Client: Which surface of the target does this binder cover? The target is the gamma subunit of sarcosine oxidase from an unclassified alphaproteobacterium, possibly just one domain, and the design is a 68-residue minibinder.

Target: MVDRTSALDKNYEIVKKINDEKVNLIFNRNINLQITQVAAWPDTVSKVELIISKYLKILSLPRSNFAEDNDSFAIMRVEPLKWWILGSDIPLLSTEEGTTLDLSHSFTNIQISGPSAKLFLNRFLPLDLRDNSFPINKVASSAIHHVSVKLWLSRNGFQLFIPRGYAMSLWEIFQESATQFGYEIK

Starting binder: SIQDPDEVLAYAKQQYNVDTEAGVREAIADLDAAIAKTKDPEDRQYLETRRDIIRQYLEDLKAERAAQ

A model of the two together, with the target as the first chain:
């Protein structure tokens, strides 16, 4: 185990003690992120949906700006013609059908949960995160300090996807702001 | 095309709570939406066959509950 990992564990304990045992935010980083992006053309979207659903062995894909997950994979419909598939591949598409792109090393995924998750996220995101505006499995594209991000409310909490090149700097900003809430890192 | 009803139900279990009528109705509604936007006749028929299988499962589930 590397010393960086040990330092993060110690930092977690220190922050927990300073904030009076009340933990209002929980952060969890997905260290095994696999993202396959699929894009269809306007006239092939139904064909691509069928290819993906057959491969993933599901009845149909989620509607625009929604996701679904199970024990094996997740699928986010990030735009009307574009999906992110987490934890699985898809078969090769012909160029007439659409395109695929491996984004596994292009993003960092941070899970944010706890009673203060919505208040915390609203310091950075101009999204209405109330339950009737942002229900379970809703997906949105937005920006934090001009960095394009994706947000998904899963059953386990908010899943935030940050471009790799900005992930460390945003994480430092998140930790500074999160101190006011009381947080832990899992 | 011929689809195995047990396989279609297994697919539904990955996305929906098929032990409840509400979960099965959600699956049917999502298939209806997918069918409505599908222009290719073969692709549409494929989805319609799945929906018919799930509709039959819903009726079977309702019949089992009425027998209890």
């Amino acid at each position: 185990m590397v010393d960086r990992t040990s330092a993060l564990d110690k930092n977690y304990e220190i922050v927990k003690k300073i904030n009076d045992e009340k933990v209002n935010l929980i952060f969890n980083r997905n260290i095994n992120l696999q993202i396959t992006q699929v894009a269809a053309w306007p006239d092939t979207v139904s064909k691509v949906e069928l290819i993906i659903s057959k491969y993933l062995k599901i009845l149909s894909l989620p509607r625009s700006n929604f996701a679904e997950d199970n024990d094996s994979f997740a699928i986010m419909r990030v735009e009307p013609l574009k999906w992110w598939i987490l934890g699985s591949d898809i078969p090769l598409l012909s160029t007439e059908e659409g395109t695929t792109l491996d984004l596994s090393h292009s993003f960092t995924n941070i899970q944010i949960s706890g009673p203060s998750a919505k208040l915390f996220l609203n310091r950075f995101l101009p999204l209405d995160l109330r339950d009737n505006s942002f229900p379970i499995n809703k997906v949105a594209s937005s920006a934090i300090h001009h960095v394009s991000v994706k947000l998904w409310l899963s059953r386990n909490g908010f899943q935030l996807f940050i471009p790799r090149g900005y992930a460390m700097s945003l994480w430092e900003i998140f930790q500074e702001s999160a101190t006011q809430f009381g947080y832990e890192i899992k | 095309s011929i689809q195995d009803p047990d396989e279609v139900l297994a697919y539904a279990k990955q996305q929906y709570n098929v032990d409840t009528e509400a979960g099965v109705r959600e699956a049917i509604a999502d298939l209806d939406a997918a069918i409505a936007k599908t222009k290719d006749p073969e692709d549409r028929q494929y989805l319609e066959t799945r929906r018919d299988i799930i509709r039959q499962y819903l009726e079977d589930l309702k019949a089992e509950r009425a027998a209890q």

Consultant: It covers the target's helix around Ser46 to Lys54, the loop from Lys57 to Ser60, and nearby Glu68 and Asn70. All structures and binding outcomes here are computed predictions, not measurements. Each mutant is compared with the baseline, the best design so far.

Client: The binder's Ala34, in helix 2, has no steady target contact. How does swapping Ala34 to Ile affect the favourability of binding?

Consultant: It is predicted to stay about the same. Ile34 rests against the target's Ser60, apparently adding little. The starting design remains the baseline.

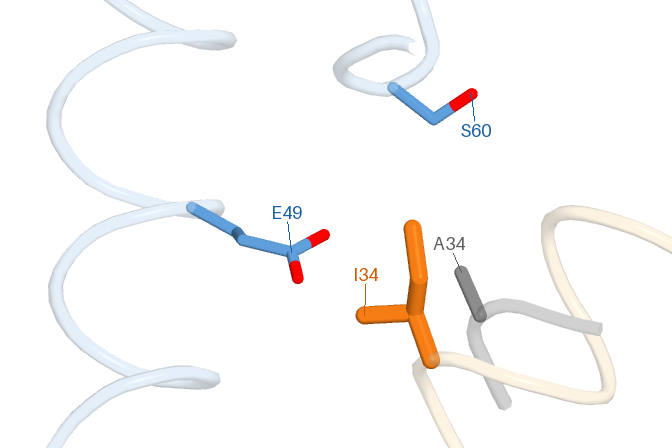
Ala34 to Ile beside the target's Glu49 and Ser60, with the old side chain gray, the new one orange and target residues blue. The close-ups each come from a single predicted structure, whose polar contacts are dashed; some don't hold up in repeat predictions, and the text doesn't count them.

Client: Tyr11, in binder helix 1, lies against the target's Lys57, Ile58 and Leu59. Is Tyr11 to Trp, with Ala34 to Asn, likely to make the binder stickier?

Consultant: No, it is predicted to be far less sticky, with no reliable pose. Tryptophan may crowd the loop, but either swap could be responsible.

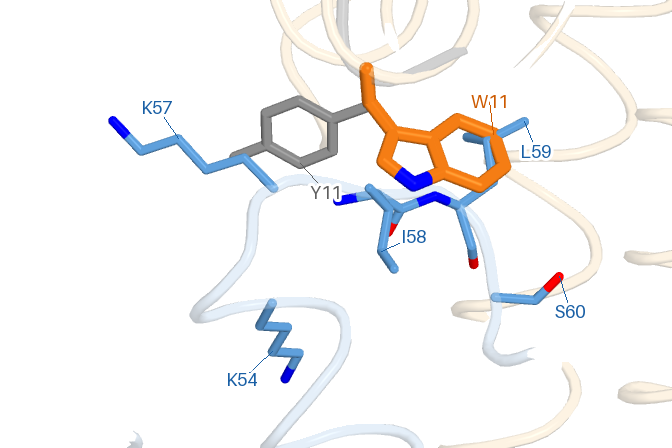
Tyr11 to Trp, laid onto the baseline's pose, near the target's Lys57, Ile58 and Leu59.

Client: Gln15, also in helix 1, touches the target's Ile58 and hydrogen-bonds to Glu68 and the backbone of Leu59 and Ser60. What does Gln15 to Glu, with Tyr11 to Val, do to affinity?

Consultant: It lowers predicted affinity and leaves the placement uncertain. Glutamate loses the amide's hydrogen-bond donor and may repel Glu68, while valine may fall short of the loop.

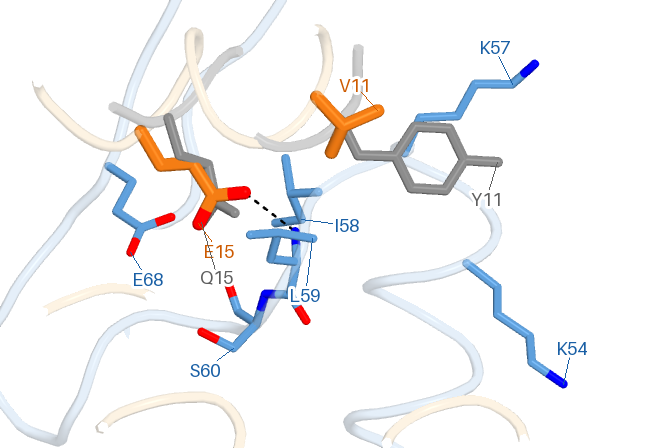
Gln15 to Glu and Tyr11 to Val, with the target's Lys57 to Ser60 and Glu68.

Client: Arg50, in binder helix 3, lies against the target's Leu59 and hydrogen-bonds to the backbone there and at Ile58. Is binding up, down or flat for Arg50 to Trp?

Consultant: Down, in the prediction, with no dependable pose. A rigid ring probably cannot reproduce arginine's flexible reach to the backbone.

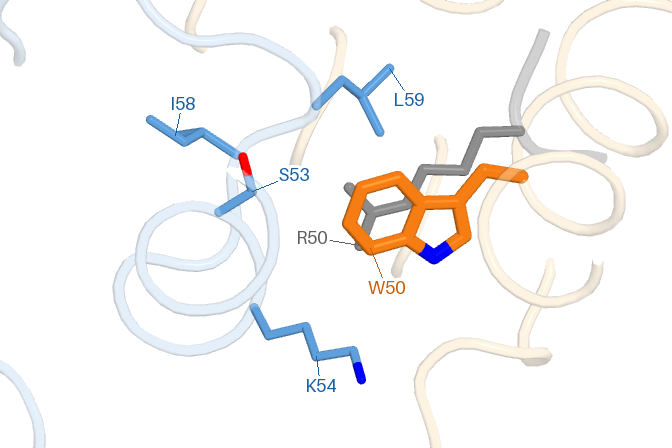
Arg50 to Trp near the target's Ser53, Lys54, Ile58 and Leu59.

Client: The binder's Gln14 hydrogen-bonds to the target's Asn70 and Lys57 backbone, and its Ile54 touches Leu59. Is Gln14 to Arg, with Ile54 to Arg, an improvement?

Consultant: No, it's a large predicted step backward, and the docking is uncertain. Charge beside greasy Leu59 may be costly, though the swaps can't be judged separately.

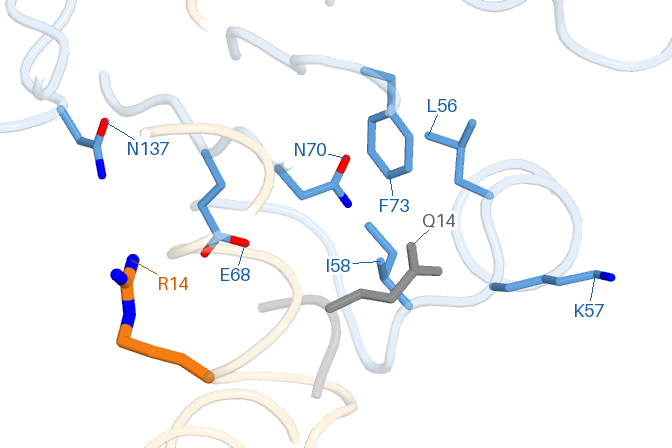
Gln14 to Arg, laid onto the baseline's pose, near the target's Lys57, Glu68 and Asn70.

Client: Does Tyr11 to Asp, with Gln14 to Tyr, reduce affinity? Both original residues contact the target's loop.

Consultant: Yes, predicted affinity decreases, and no trustworthy pose emerges. Aspartate seems ill suited to covering Ile58 and Leu59, and tyrosine may forfeit the glutamine's bonds.

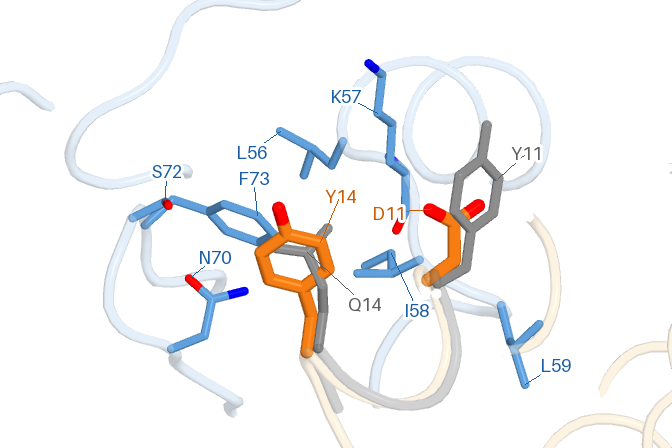
Tyr11 to Asp and Gln14 to Tyr, laid onto the baseline's pose, near the target's Lys57, Ile58, Leu59 and Asn70.

Client: How does Tyr11 to Met alone, at that same loop contact, affect the favourability of binding?

Consultant: It is predicted to rise greatly. Met11 touches the same three residues, and its flexible, nonpolar chain may fit them better than a ring. The binder's Tyr16 and Arg50 gain hydrogen bonds to the target's Ser60 and Ser53 respectively, while its Ala12 and Ile54 leave Leu59. This becomes the baseline.

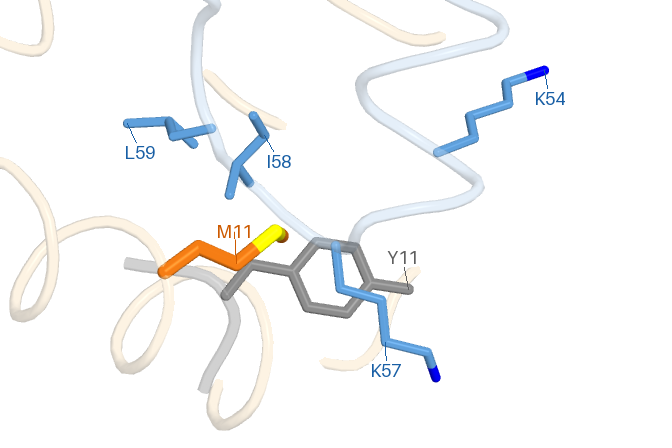
Tyr11 to Met with the target's Lys54, Lys57, Ile58 and Leu59.

Client: In binder helix 2, Ala27 grazes the target's Leu59, and Lys37 forms a salt bridge with Glu49 while sitting near Arg77. Is Ala27 to Tyr, with Lys37 to His, likely to be stickier?

Consultant: No, likely far less sticky in the model, which finds no convincing pose. Mostly neutral histidine would give up the salt bridge, and tyrosine may not fit.

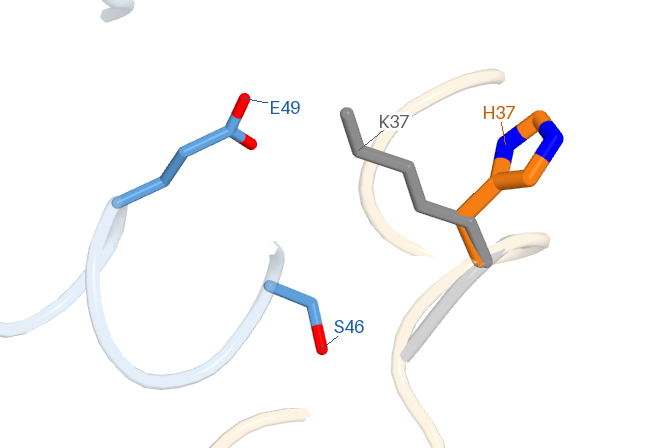
Lys37 to His, laid onto the baseline's pose, near the target's Ser46 and Glu49.

Client: The binder's Gln15 still touches Ile58 and bonds to the target loop's backbone. What does Gln15 to Asn do to affinity?

Consultant: It lowers predicted affinity. Asn15 rests against the target's Glu68 instead, without the backbone bonds. The amide is retained, so being one carbon shorter probably matters.

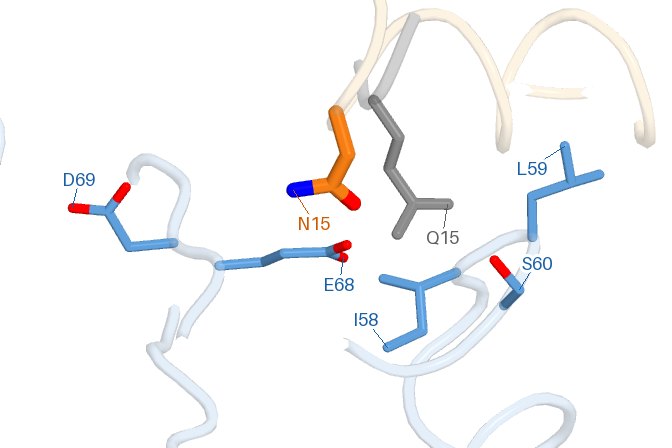
Gln15 to Asn near the target's Ile58, Leu59, Ser60 and Glu68.

Client: Val8, in binder helix 1, only brushes the target's Leu59. Up, down or flat for Val8 to Trp?

Consultant: Sharply down, as computed. Trp8 packs against Leu59, but the binder's Met11 loses that contact, and Arg50 loses its bonds to Ser53 and the Leu59 backbone. The bulk seems to displace more useful interactions.

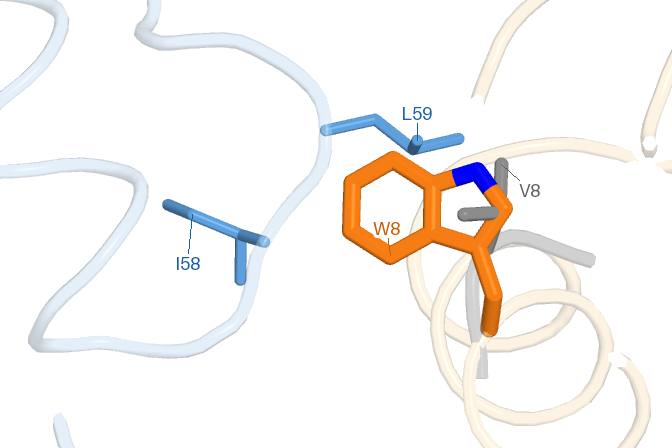
Val8 to Trp beside the target's Ile58 and Leu59.

Client: In binder helix 3, Leu47 touches the target's Leu50, while Arg50 bonds to Ser53 and the loop backbone. Is Leu47 to Tyr, with Arg50 to Tyr, an improvement?

Consultant: No, predicted binding is far worse, with no settled pose. Two rings may crowd this face while sacrificing the arginine's bonds.

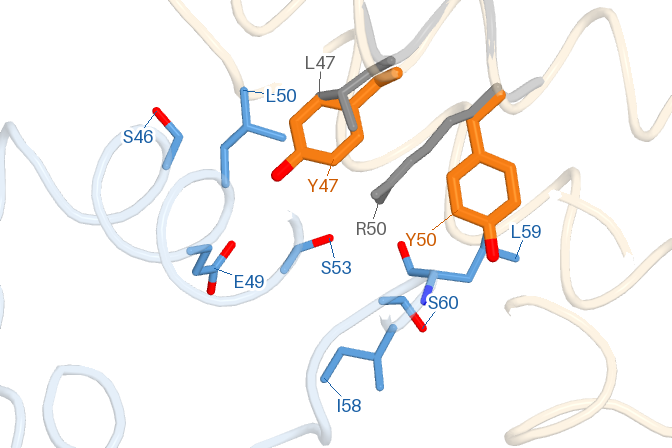
Leu47 to Tyr and Arg50 to Tyr, laid onto the baseline's pose, near the target's Leu50, Ser53, Ile58 and Leu59.

Client: Neither Gln3, near the binder's N-terminus, nor Ala34 has a steady target contact. Does Gln3 to Asp, with Ala34 to His, reduce affinity?

Consultant: No, predicted affinity increases. His34 packs against the target's Ser46, Glu49 and Leu50 and hydrogen-bonds to the Ser46 backbone. The binder's Thr38 also bonds to Ser46, though Met11 leaves Leu59 and Tyr16 loosens from the loop. Asp3 makes no steady contact, so histidine seems the likelier contributor, but this pair cannot establish that. Both swaps join the baseline.

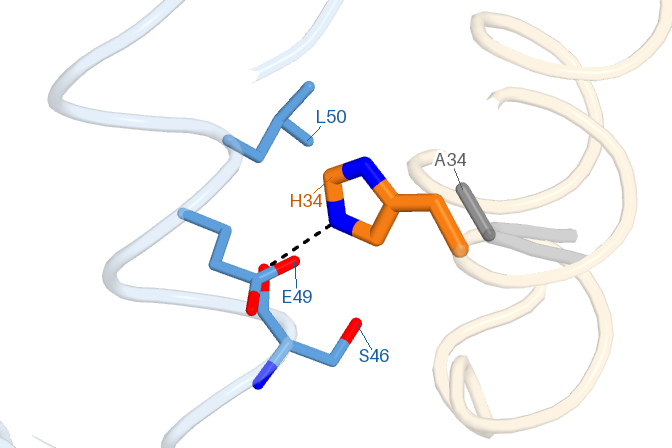
Ala34 to His with the target's Ser46, Glu49 and Leu50.

Client: The binder's Leu31 and Arg50 both lie against the target's Leu59 in this baseline. How does Leu31 to Lys, with Arg50 to Tyr, affect the favourability of binding?

Consultant: It is predicted to fall. Both new residues still touch Leu59, and Lys31 adds a bond to its backbone, so the contacts don't explain the loss. Partly burying lysine's charge is one possible cost.

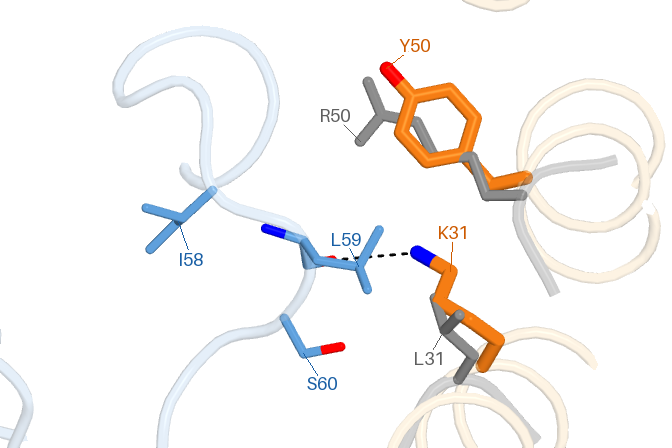
Leu31 to Lys and Arg50 to Tyr near the target's Ile58, Leu59 and Ser60.

Client: Tyr16, in the loop after binder helix 1, now just skims the target's Leu59 and Ser60. Is Tyr16 to Gln likely to be stickier?

Consultant: No, it is expected to be less sticky. Gln16 has no steady target contact. The ring may shelter the interface edge or support the binder's fold, but such light contact leaves the cause unclear.

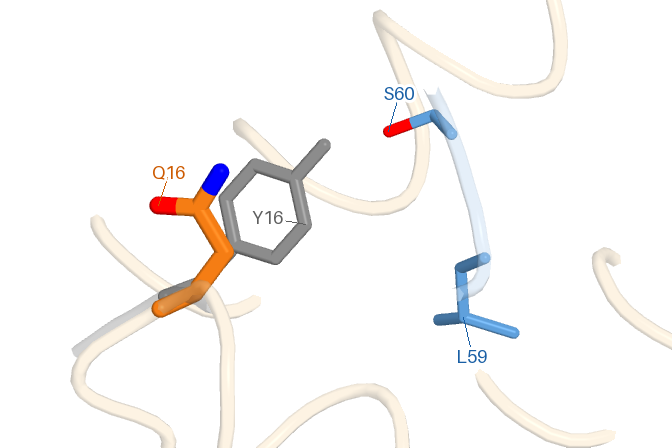
Tyr16 to Gln near the target's Leu59 and Ser60.

Client: The binder's His34 sits against the target's Ser46, Glu49 and Leu50, with a backbone hydrogen bond. What does His34 to Ser do to affinity?

Consultant: It lowers predicted affinity. Ser34 hardly reaches Glu49, and the binder's Thr38 loses its bond to Ser46. This single swap supports a role for histidine, probably by filling space and hydrogen-bonding at once.

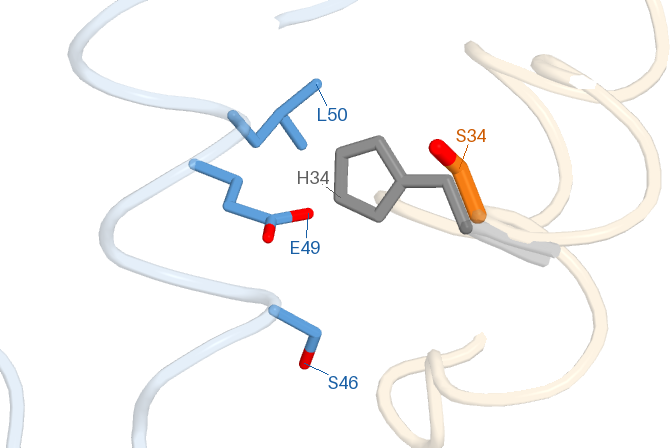
His34 to Ser near the target's Ser46, Glu49 and Leu50.

Client: Which design comes out best overall?

Consultant: The one carrying Gln3 to Asp, Tyr11 to Met and Ala34 to His. It is predicted to bind far better than the start, with a confidently modelled interface.

Final binder: SIDDPDEVLAMAKQQYNVDTEAGVREAIADLDAHIAKTKDPEDRQYLETRRDIIRQYLEDLKAERAAQ

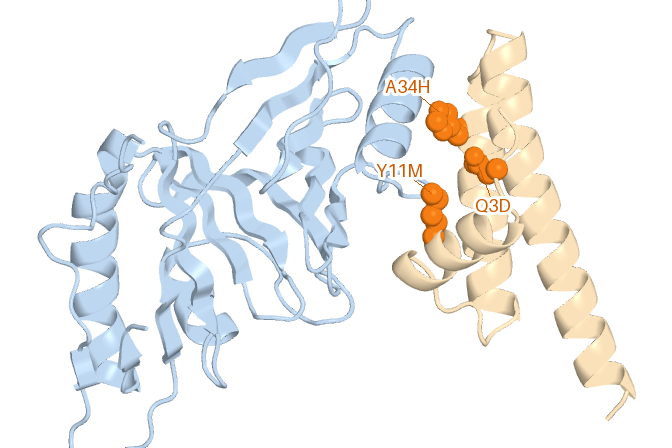
The final complex, with the target pale blue, the binder pale orange and the side chains that differ from the start as orange spheres.

Client: What does this target want from a binder?

Consultant: At the target's Lys57 to Ser60 loop, the predictions favor flexible, nonpolar methionine at binder position 11 and glutamine at 15, long enough to bond to the backbone. They also favor keeping Tyr16 at the edge, and Leu31 and Arg50 against Leu59.

At the target's helix, they favor histidine at binder position 34. The best design also retains salt bridges from its Lys37 to Glu49 and its Asp43 to Lys47, with its Tyr46 and Leu47 covering Leu50, though none of these is tested alone.

They disfavor tryptophan at binder positions 8 and 50, and shorter side chains at 15, 16 and 34. New charges near Ile58 and Leu59 also look risky, though that evidence comes only from paired swaps.